The target is adenylate kinase from a PVC group bacterium, an enzyme that transfers phosphate between adenine nucleotides. The binding site spans several helices and loops, mixing arginines with patches of nonpolar surface.

Target sequence: MNVIVLLGPPGAGKGTVADALTKRGVHHISTGDMLRQEIREGTKLGLRSKDKLNHGLFADDTDVITMVTDYLMAQKLDDLVLFDGFPRTLVQAEKLAELTQTTHIHLTTVLRLKCPDQVLLGRLSGRRTCVSCGAVYHDLFSPPDVHGRCDHDGGALAQRVDDEPATVKRRLDVYNRLTRPLVDYYRETKMLHEIDASRSSEEVRSDVLLKVKEFLP

The starting design is a helical minibinder of 66 residues: DEDLEIYRRHIEEFKERAAAGGRGSRAAARWARIMEERQDPEAIEQFFELLEQAGSTDDILDPSED

Folding the sequences together gives this model.
């Protein structure tokens, strides 16, 4: 089993990368999706995590590592898997490294999406979201047919608080504190490939596919 | 400070989503209550860490529907 790790700040285009790889048969893994499945299935981890969410908490490193480990042991040896949102801490990264030394799991590639903060702020500042269906627009790059209205249901479009410049700066501070150490960690392992994510979605997609071409199904 | 101000704007947005009654409105009401009860620096930092981990407030509000 070969693993690709995806790292990038908010607004860098991780979803575009994940979609491109999924269309090539890569199995996309989100820790959020795995946690939601545990909750739906009523597992011990799912019930504990649901209780934590009801109190404004999220799964700790131990729960995330257990969840990911169990998932990976159930996969076929020839699968190619993209991790999105794991690892997010050095503790999680060190555990993944331990798994790759003791199991059939091989970390082949770490993709880091690089984007200047001003570009990220610009992308998020123009983002508009339908309050009814959640459809996403951008004032400059992907505007609705009617200003301020969703094309799907006519709902109002709004800037979410998580996209406001002050919030985005705070989110970037969190990313830089938690994820930047992972970039340095993986650079030392020689698996890190940096992708210029300030470019168009098509250019980013092409560069990603080129970097992982030898591992694609 | 600026962090507390941003945090409180998130509380108000969740109250608005709860009042709207759409998808995630029950989770929004729960989060607004939790966040009003805890406005200390540790709670604020935990929220922004959760937001970055989830990717958006939509992913926080309805994780079972994504």
């Amino acid at each position: 089993m070969n693993v690709i790790v995806l790292l990038g700040p908010p607004g860098a285009g991780k979803g575009t990368v994940a979609d491109a790889l999924t269309k090539r048969g890569v199995h996309h893994i989100s820790t959020g999706d795995m946690l939601r499945q545990e909750i739906r299935e009523g597992t011990k981890l799912g019930l504990r995590s649901k209780d934590k969410l009801n109190h404004g908490l999220f799964a700790d490193d131990t729960d995330v590592i257990t969840m990911v480990t169990d998932y990976l042991m159930a996969q076929k040896l020839d699968d190619l898997v993209l991790f999105d949102g794991f690892p997010r801490t050095l503790v999680q990264a060190e555990k993944l490294a331990e798994l790759t030394q003791t199991t059939h799991i091989h970390l082949t590639t770490v993709l880091r999406l690089k984007c200047p903060d001003q570009v990220l702020l610009g992308r998020l500042s123009g983002r508009r979201t339908c309050v009814s269906c959640g459809a996403v627009y951008h004032d400059l790059f992907s505007p609705p047919d009617v200003h301020g209205r969703c094309d799907h249901d006519g709902g109002a479009l709004a800037q979410r608080v998580d996209d406001e410049p002050a919030t985005v700066k705070r989110r970037l501070d969190v990313y830089n504190r938690l994820t930047r150490p992972l970039v340095d960690y993986y650079r030392e392992t020689k698996m890190l490939h940096e992708i210029d994510a300030s470019r168009s979605s098509e250019e980013v997609r092409s560069d990603v596919l080129l970097k992982v071409k030898e591992f694609l199904p | 400070d600026e962090d507390l101000e941003i945090y409180r704007r998130h509380i108000e947005e969740f109250k608005e989503r709860a009042a709207a009654g759409g998808r995630g409105s029950r989770a929004a009401a729960r989060w607004a209550r939790i966040m009003e009860e805890r406005q200390d620096p540790e709670a604020i930092e935990q929220f922004f860490e959760l937001l970055e981990q989830a990717g958006s407030t939509d992913d926080i509000l309805d994780p079972s529907e994504d």

All structures and binding changes described here come from computation, and none has been measured. Each candidate makes replacements in the running best binder, initially the starting design.

## Candidate 1

Is E13→H good or bad for binding? Binder E13, in helix 1, rests on target V161 and hydrogen-bonds to its backbone, near the like-charged target D162.

Very bad, by prediction. No reliable pose emerges, so blaming the loss of that hydrogen bond is only a guess.

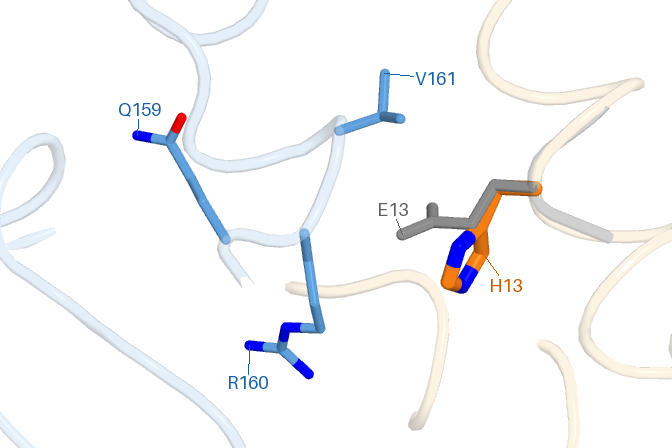
E13→H overlaid on the earlier pose, with the old side chain gray, the new one orange and target Q159, R160 and V161 blue. The close-ups each come from a single predicted structure, whose polar contacts are dashed; some don't hold up in repeat predictions, and the text doesn't count them.

## Candidate 2

What happens to binding with P41→E + T57→L + S64→A? Binder T57 has packing and a backbone hydrogen bond with target D162, S64 grazes target R36 and R40, and P41 has no steady partner.

Predicted binding falls sharply, leaving the placement uncertain. Leucine may suit the acidic neighbour poorly, but its effect is not isolated.

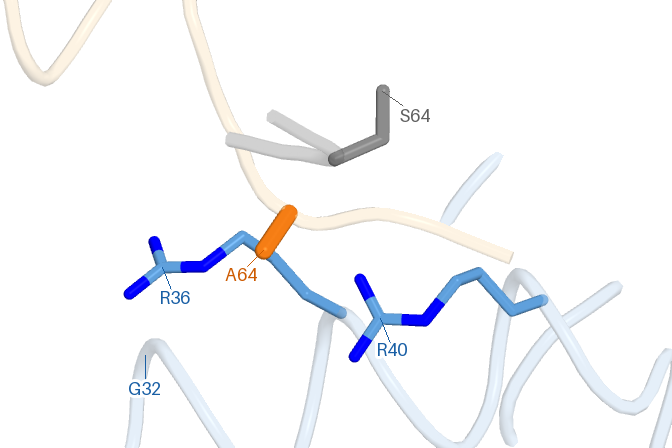
S64→A overlaid near target G32, R36 and R40.

## Candidate 3

Is H10→F + W31→F + L51→F a gain or a loss? Binder H10 lies against target V161 and T167, W31 against target G56, and L51 against target D162 and R171.

Seemingly a large loss, with no dependable modelled complex. Rigid phenyl rings may fit badly at any of these positions.

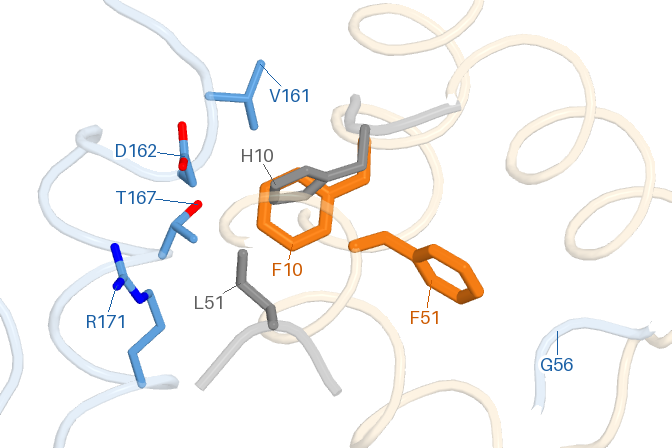
L51→F and H10→F overlaid near target V161, D162, T167 and R171.

## Candidate 4

Would D66→W hurt binding? D66, the binder's last residue, has no lasting target contact.

Yes, it is predicted to hurt badly. The binder finds no clear pose, which the contacts do not explain.

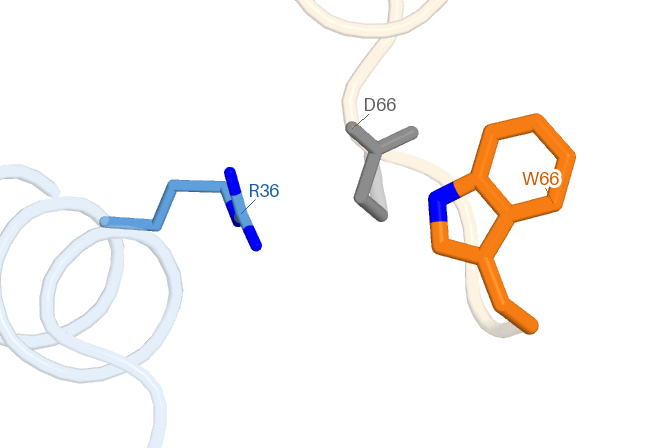
D66→W overlaid near target R36.

## Candidate 5

Is complex formation favoured or disfavoured by E13→K + E49→I + E65→H? Binder E13 holds target V161, E49 forms a salt bridge with target R177, and E65 has no steady partner.

Strongly disfavoured in the model, with no settled pose. Isoleucine cannot keep the salt bridge, and removing acids may weaken attraction to this arginine-rich site.

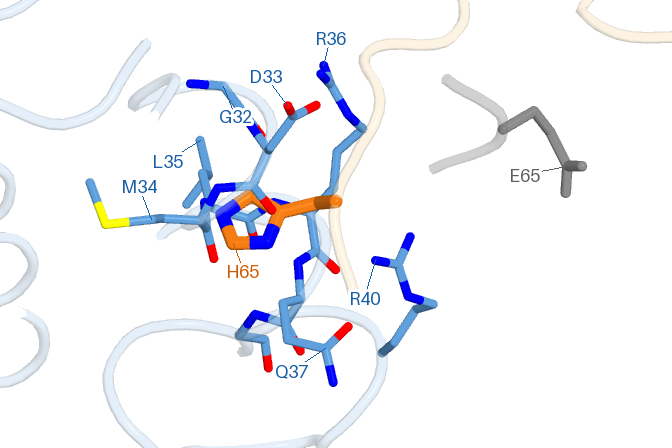
E65→H overlaid near target D33, R36 and R40.

## Candidate 6

Is F48→V good or bad for binding? Binder F48, in helix 3, lies against target R170.

Very bad, the prediction says, and the placement becomes unreliable. Valine is probably too short to replace a ring's broad contact with arginine.

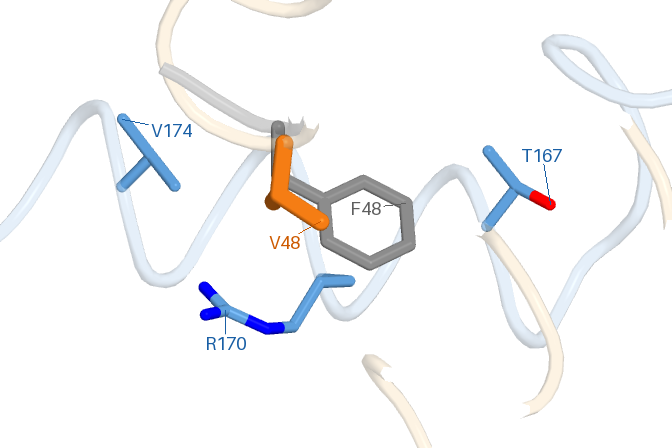
F48→V overlaid near target T167, R170 and V174.

## Candidate 7

What happens to binding with Q53→E? Binder Q53, in helix 3, rests on target F58 and R88.

Predicted binding stays about level, so the starting design remains the running best. E53 gains a salt bridge to target R88 but leaves F58, while binder E52 loses its bridge to target R171. Gains and losses plausibly cancel.

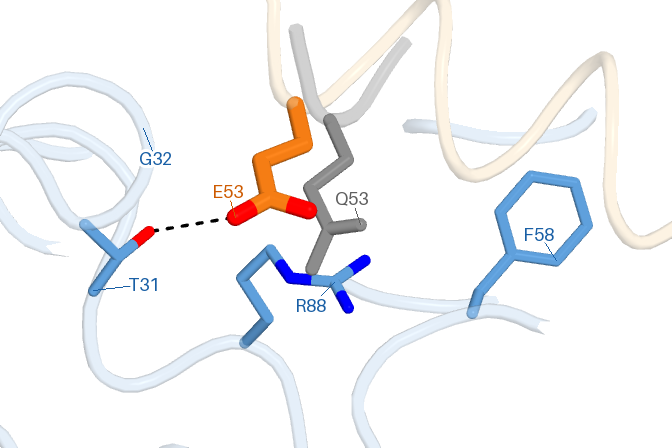
Q53→E beside target F58 and R88.

## Candidate 8

Is R9→L + E52→Q + D66→E a gain or a loss? Binder R9 touches target V161 and pairs with target E164. E52 pairs with target R171 and contacts target P10, R88 and V174, while D66 is free.

Seemingly a heavy loss, with no trustworthy computed pose. Neutral side chains at 9 and 52 cannot form salt bridges, a possible cause.

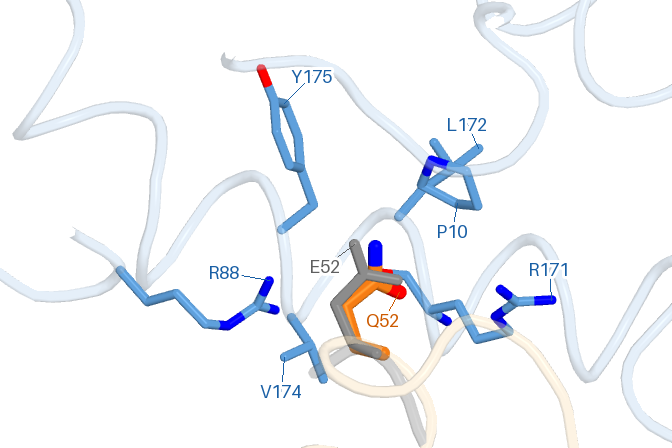
E52→Q overlaid near target P10, R88, R171 and V174.

## Candidate 9

Would I11→L + E13→H + P63→L hurt binding? Binder I11 has no steady contact, E13 holds target V161, and P63, in helix 4, meets target R36.

No, it is predicted to help greatly, and this becomes the running best. L63 reaches target L35 as well as R36. H13 stays on target V161, losing the hydrogen bond but also the repulsion from target D162. L11 remains unengaged, and binder D66 gains a salt bridge to target K50.

Added nonpolar packing is a plausible reason, though no replacement can take sole credit. E13→H fares badly alone, so context evidently matters.

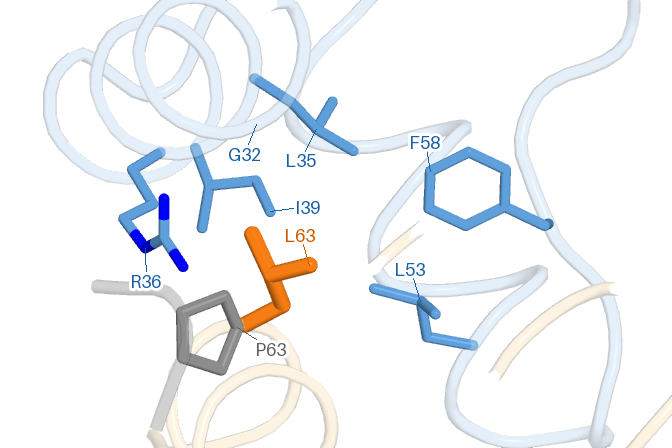
P63→L beside target L35, R36, I39 and L53.

## Candidate 10

Does E52→D favour or disfavour complex formation? Binder E52, in helix 3, pairs with target R171, touches target V174 and makes a backbone hydrogen bond to target R88.

The model favours it, and it is carried forward. D52 keeps V174 and forms its salt bridge with R88 instead. The shorter acid seems to fit better here, even though binder G55 loses its backbone hydrogen bond to target R171.

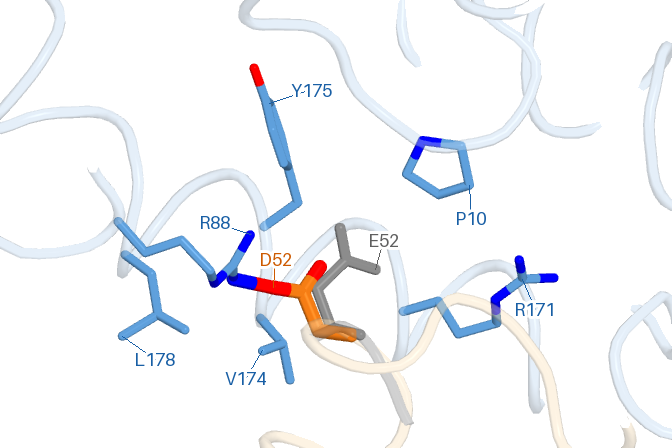
E52→D among target R88, R171 and V174.

## Candidate 11

Is D3→W + Q53→L + I60→W good or bad for binding? Binder D3 pairs with target R170, Q53 rests on target F58 and R88, and I60 has no steady contact.

Very bad, as computed, with no convincing pose. Losing the salt bridge or adding so much nonpolar bulk could be responsible.

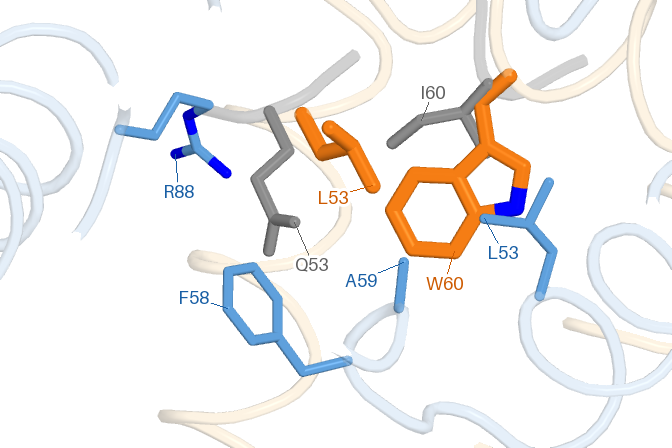
Q53→L and I60→W with target L53, F58 and R88.

## Candidate 12

What happens to binding with D59→F? Binder D59, in helix 4, only brushes target R36.

Predicted binding drops steeply, and the pose is unresolved. So faint a contact explains little, although the negative charge may help at a distance.

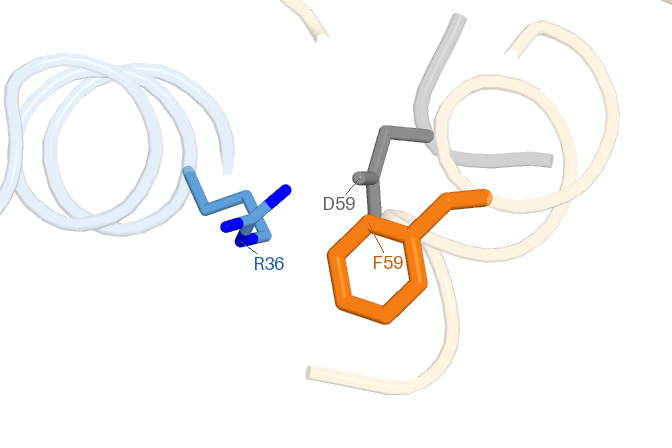
D59→F overlaid near target R36.

## Candidate 13

Is H13→E + D52→E + L63→P a gain or a loss? Binder H13 touches target V161, D52 engages target R88 and V174, and L63 lies on target L35 and R36.

A large predicted loss. E13 again sits near the like-charged target D162, P63 merely skims the surface, and E52 keeps the bridge to target R88. Only I11→L now separates this candidate from the start, suggesting that it cannot deliver the gains alone.

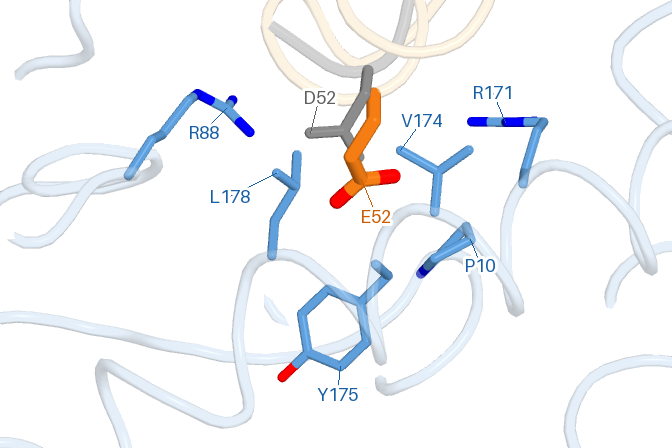
D52→E beside target R88, V174 and Y175.

## Candidate 14

Would D66→W hurt binding now that binder D66 pairs with target K50?

Yes, it is predicted to hurt severely, with no secure placement. Tryptophan cannot keep the salt bridge, but it also fares badly in candidate 4, where there is none to lose, so that explanation is incomplete.

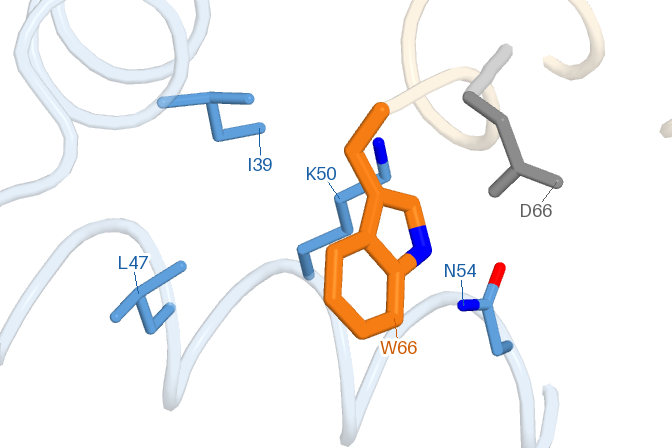
D66→W overlaid near target I39, L47, K50 and N54.

## Candidate 15

Is complex formation favoured or disfavoured by H13→D + D52→E + L63→A? The outgoing residues contact target V161, target R88 and V174, and target L35 and R36, respectively.

Disfavoured, by prediction. D13 still touches V161, but E52 lacks the R88 bridge and A63 makes only glancing contacts. Weaker charge pairing and thinner packing may both contribute.

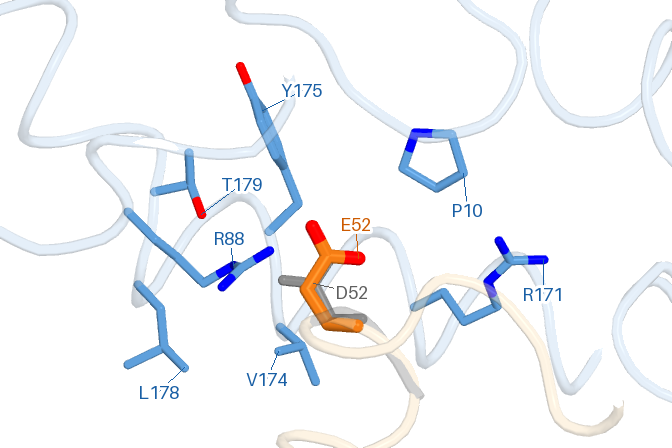
D52→E among target R88, R171 and V174.

## Candidate 16

Is E45→D + F48→D + L63→V good or bad for binding? Binder E45 bridges target R170 and R177, F48 lies on target R170, and L63 meets target L35 and R36.

Very bad in the model, which cannot place the binder reliably. Every replacement shortens a contacting side chain, so lost reach is a reasonable inference.

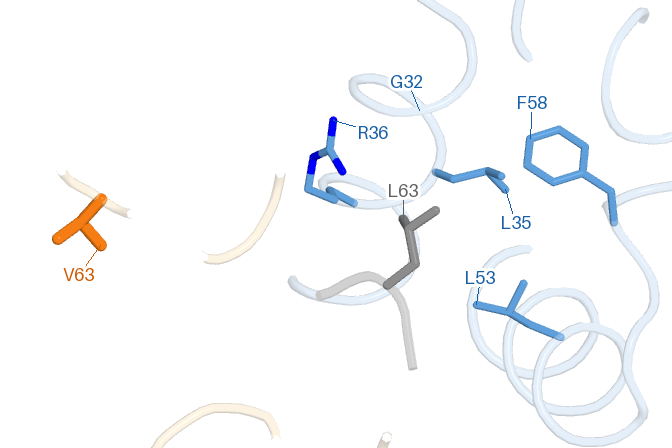
L63→V overlaid near target L35, R36 and L53.

## Candidate 17

What happens to binding with F48→R? Binder F48 sits against target R170.

Computed binding decreases greatly, without a definite pose. Arginine may repel R170, and since valine also fares poorly, the ring's packing probably matters.

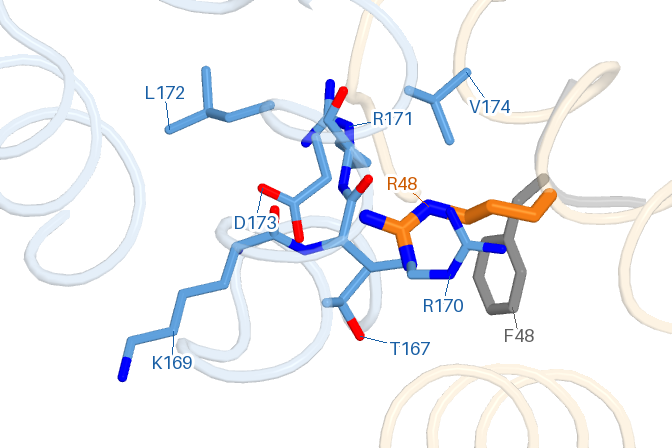
F48→R overlaid near target T167, R170 and V174.

## Candidate 18

Is I6→Y + R30→Q + S56→H a gain or a loss? Binder I6 nestles against target A166 and T167, R30 grazes target N54, and S56 brushes target R160 and D162.

Seemingly a large loss, with no credible modelled pose. Tyrosine may crowd the target helix, though the replacements cannot be judged separately.

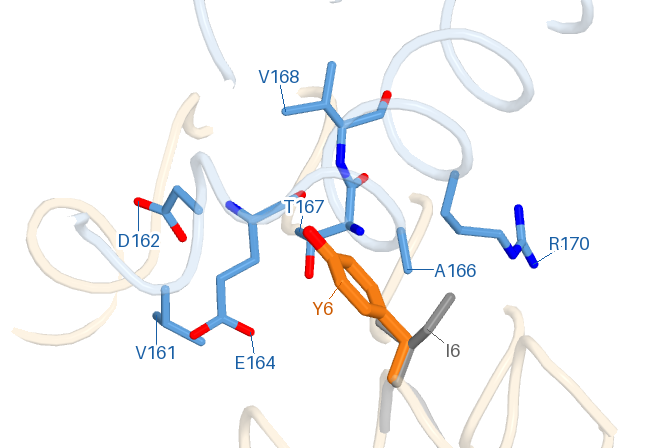
I6→Y overlaid near target A166, T167 and R170.

## What this target wants

The best design overall is candidate 10, carrying I11→L + E13→H + E52→D + P63→L. It has a confidently modelled interface and is predicted to bind far better than the start.

Its sequence: DEDLEIYRRHLEHFKERAAAGGRGSRAAARWARIMEERQDPEAIEQFFELLDQAGSTDDILDLSED

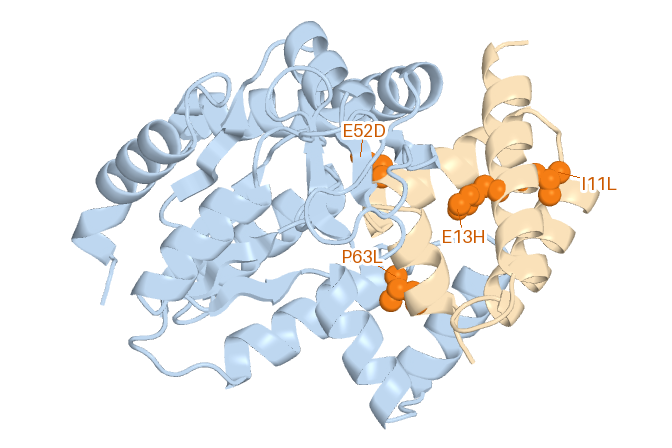
The final complex, with the target pale blue, the binder pale orange and side chains that differ from the start as orange spheres.

The predictions favour acids facing the target's basic residues: binder D3 at target R170, E45 at R170 and R177, D52 at R88, D62 at R36, and D66 at K50. Geometry appears to count too, since aspartate outperforms glutamate at 52 and an extra acid at 53 brings no clear gain.

They also favour fitted packing: binder I6 on target A166 and T167, binder R9, H10 and H13 around target V161, and an aromatic ring at binder position 48 on target R170. Binder L50 and Q53 cover target F58, binder L51 meets target R171, and leucine at binder position 63 reaches target L35 and R36.

The predictions argue against a small or positive side chain at binder position 48 and against trading the acids at 59 or 66 for aromatics, even where contacts look slight. Less certainly, because they are tested only together, they discourage combining an acid at 13, glutamate at 52 and a small residue at 63.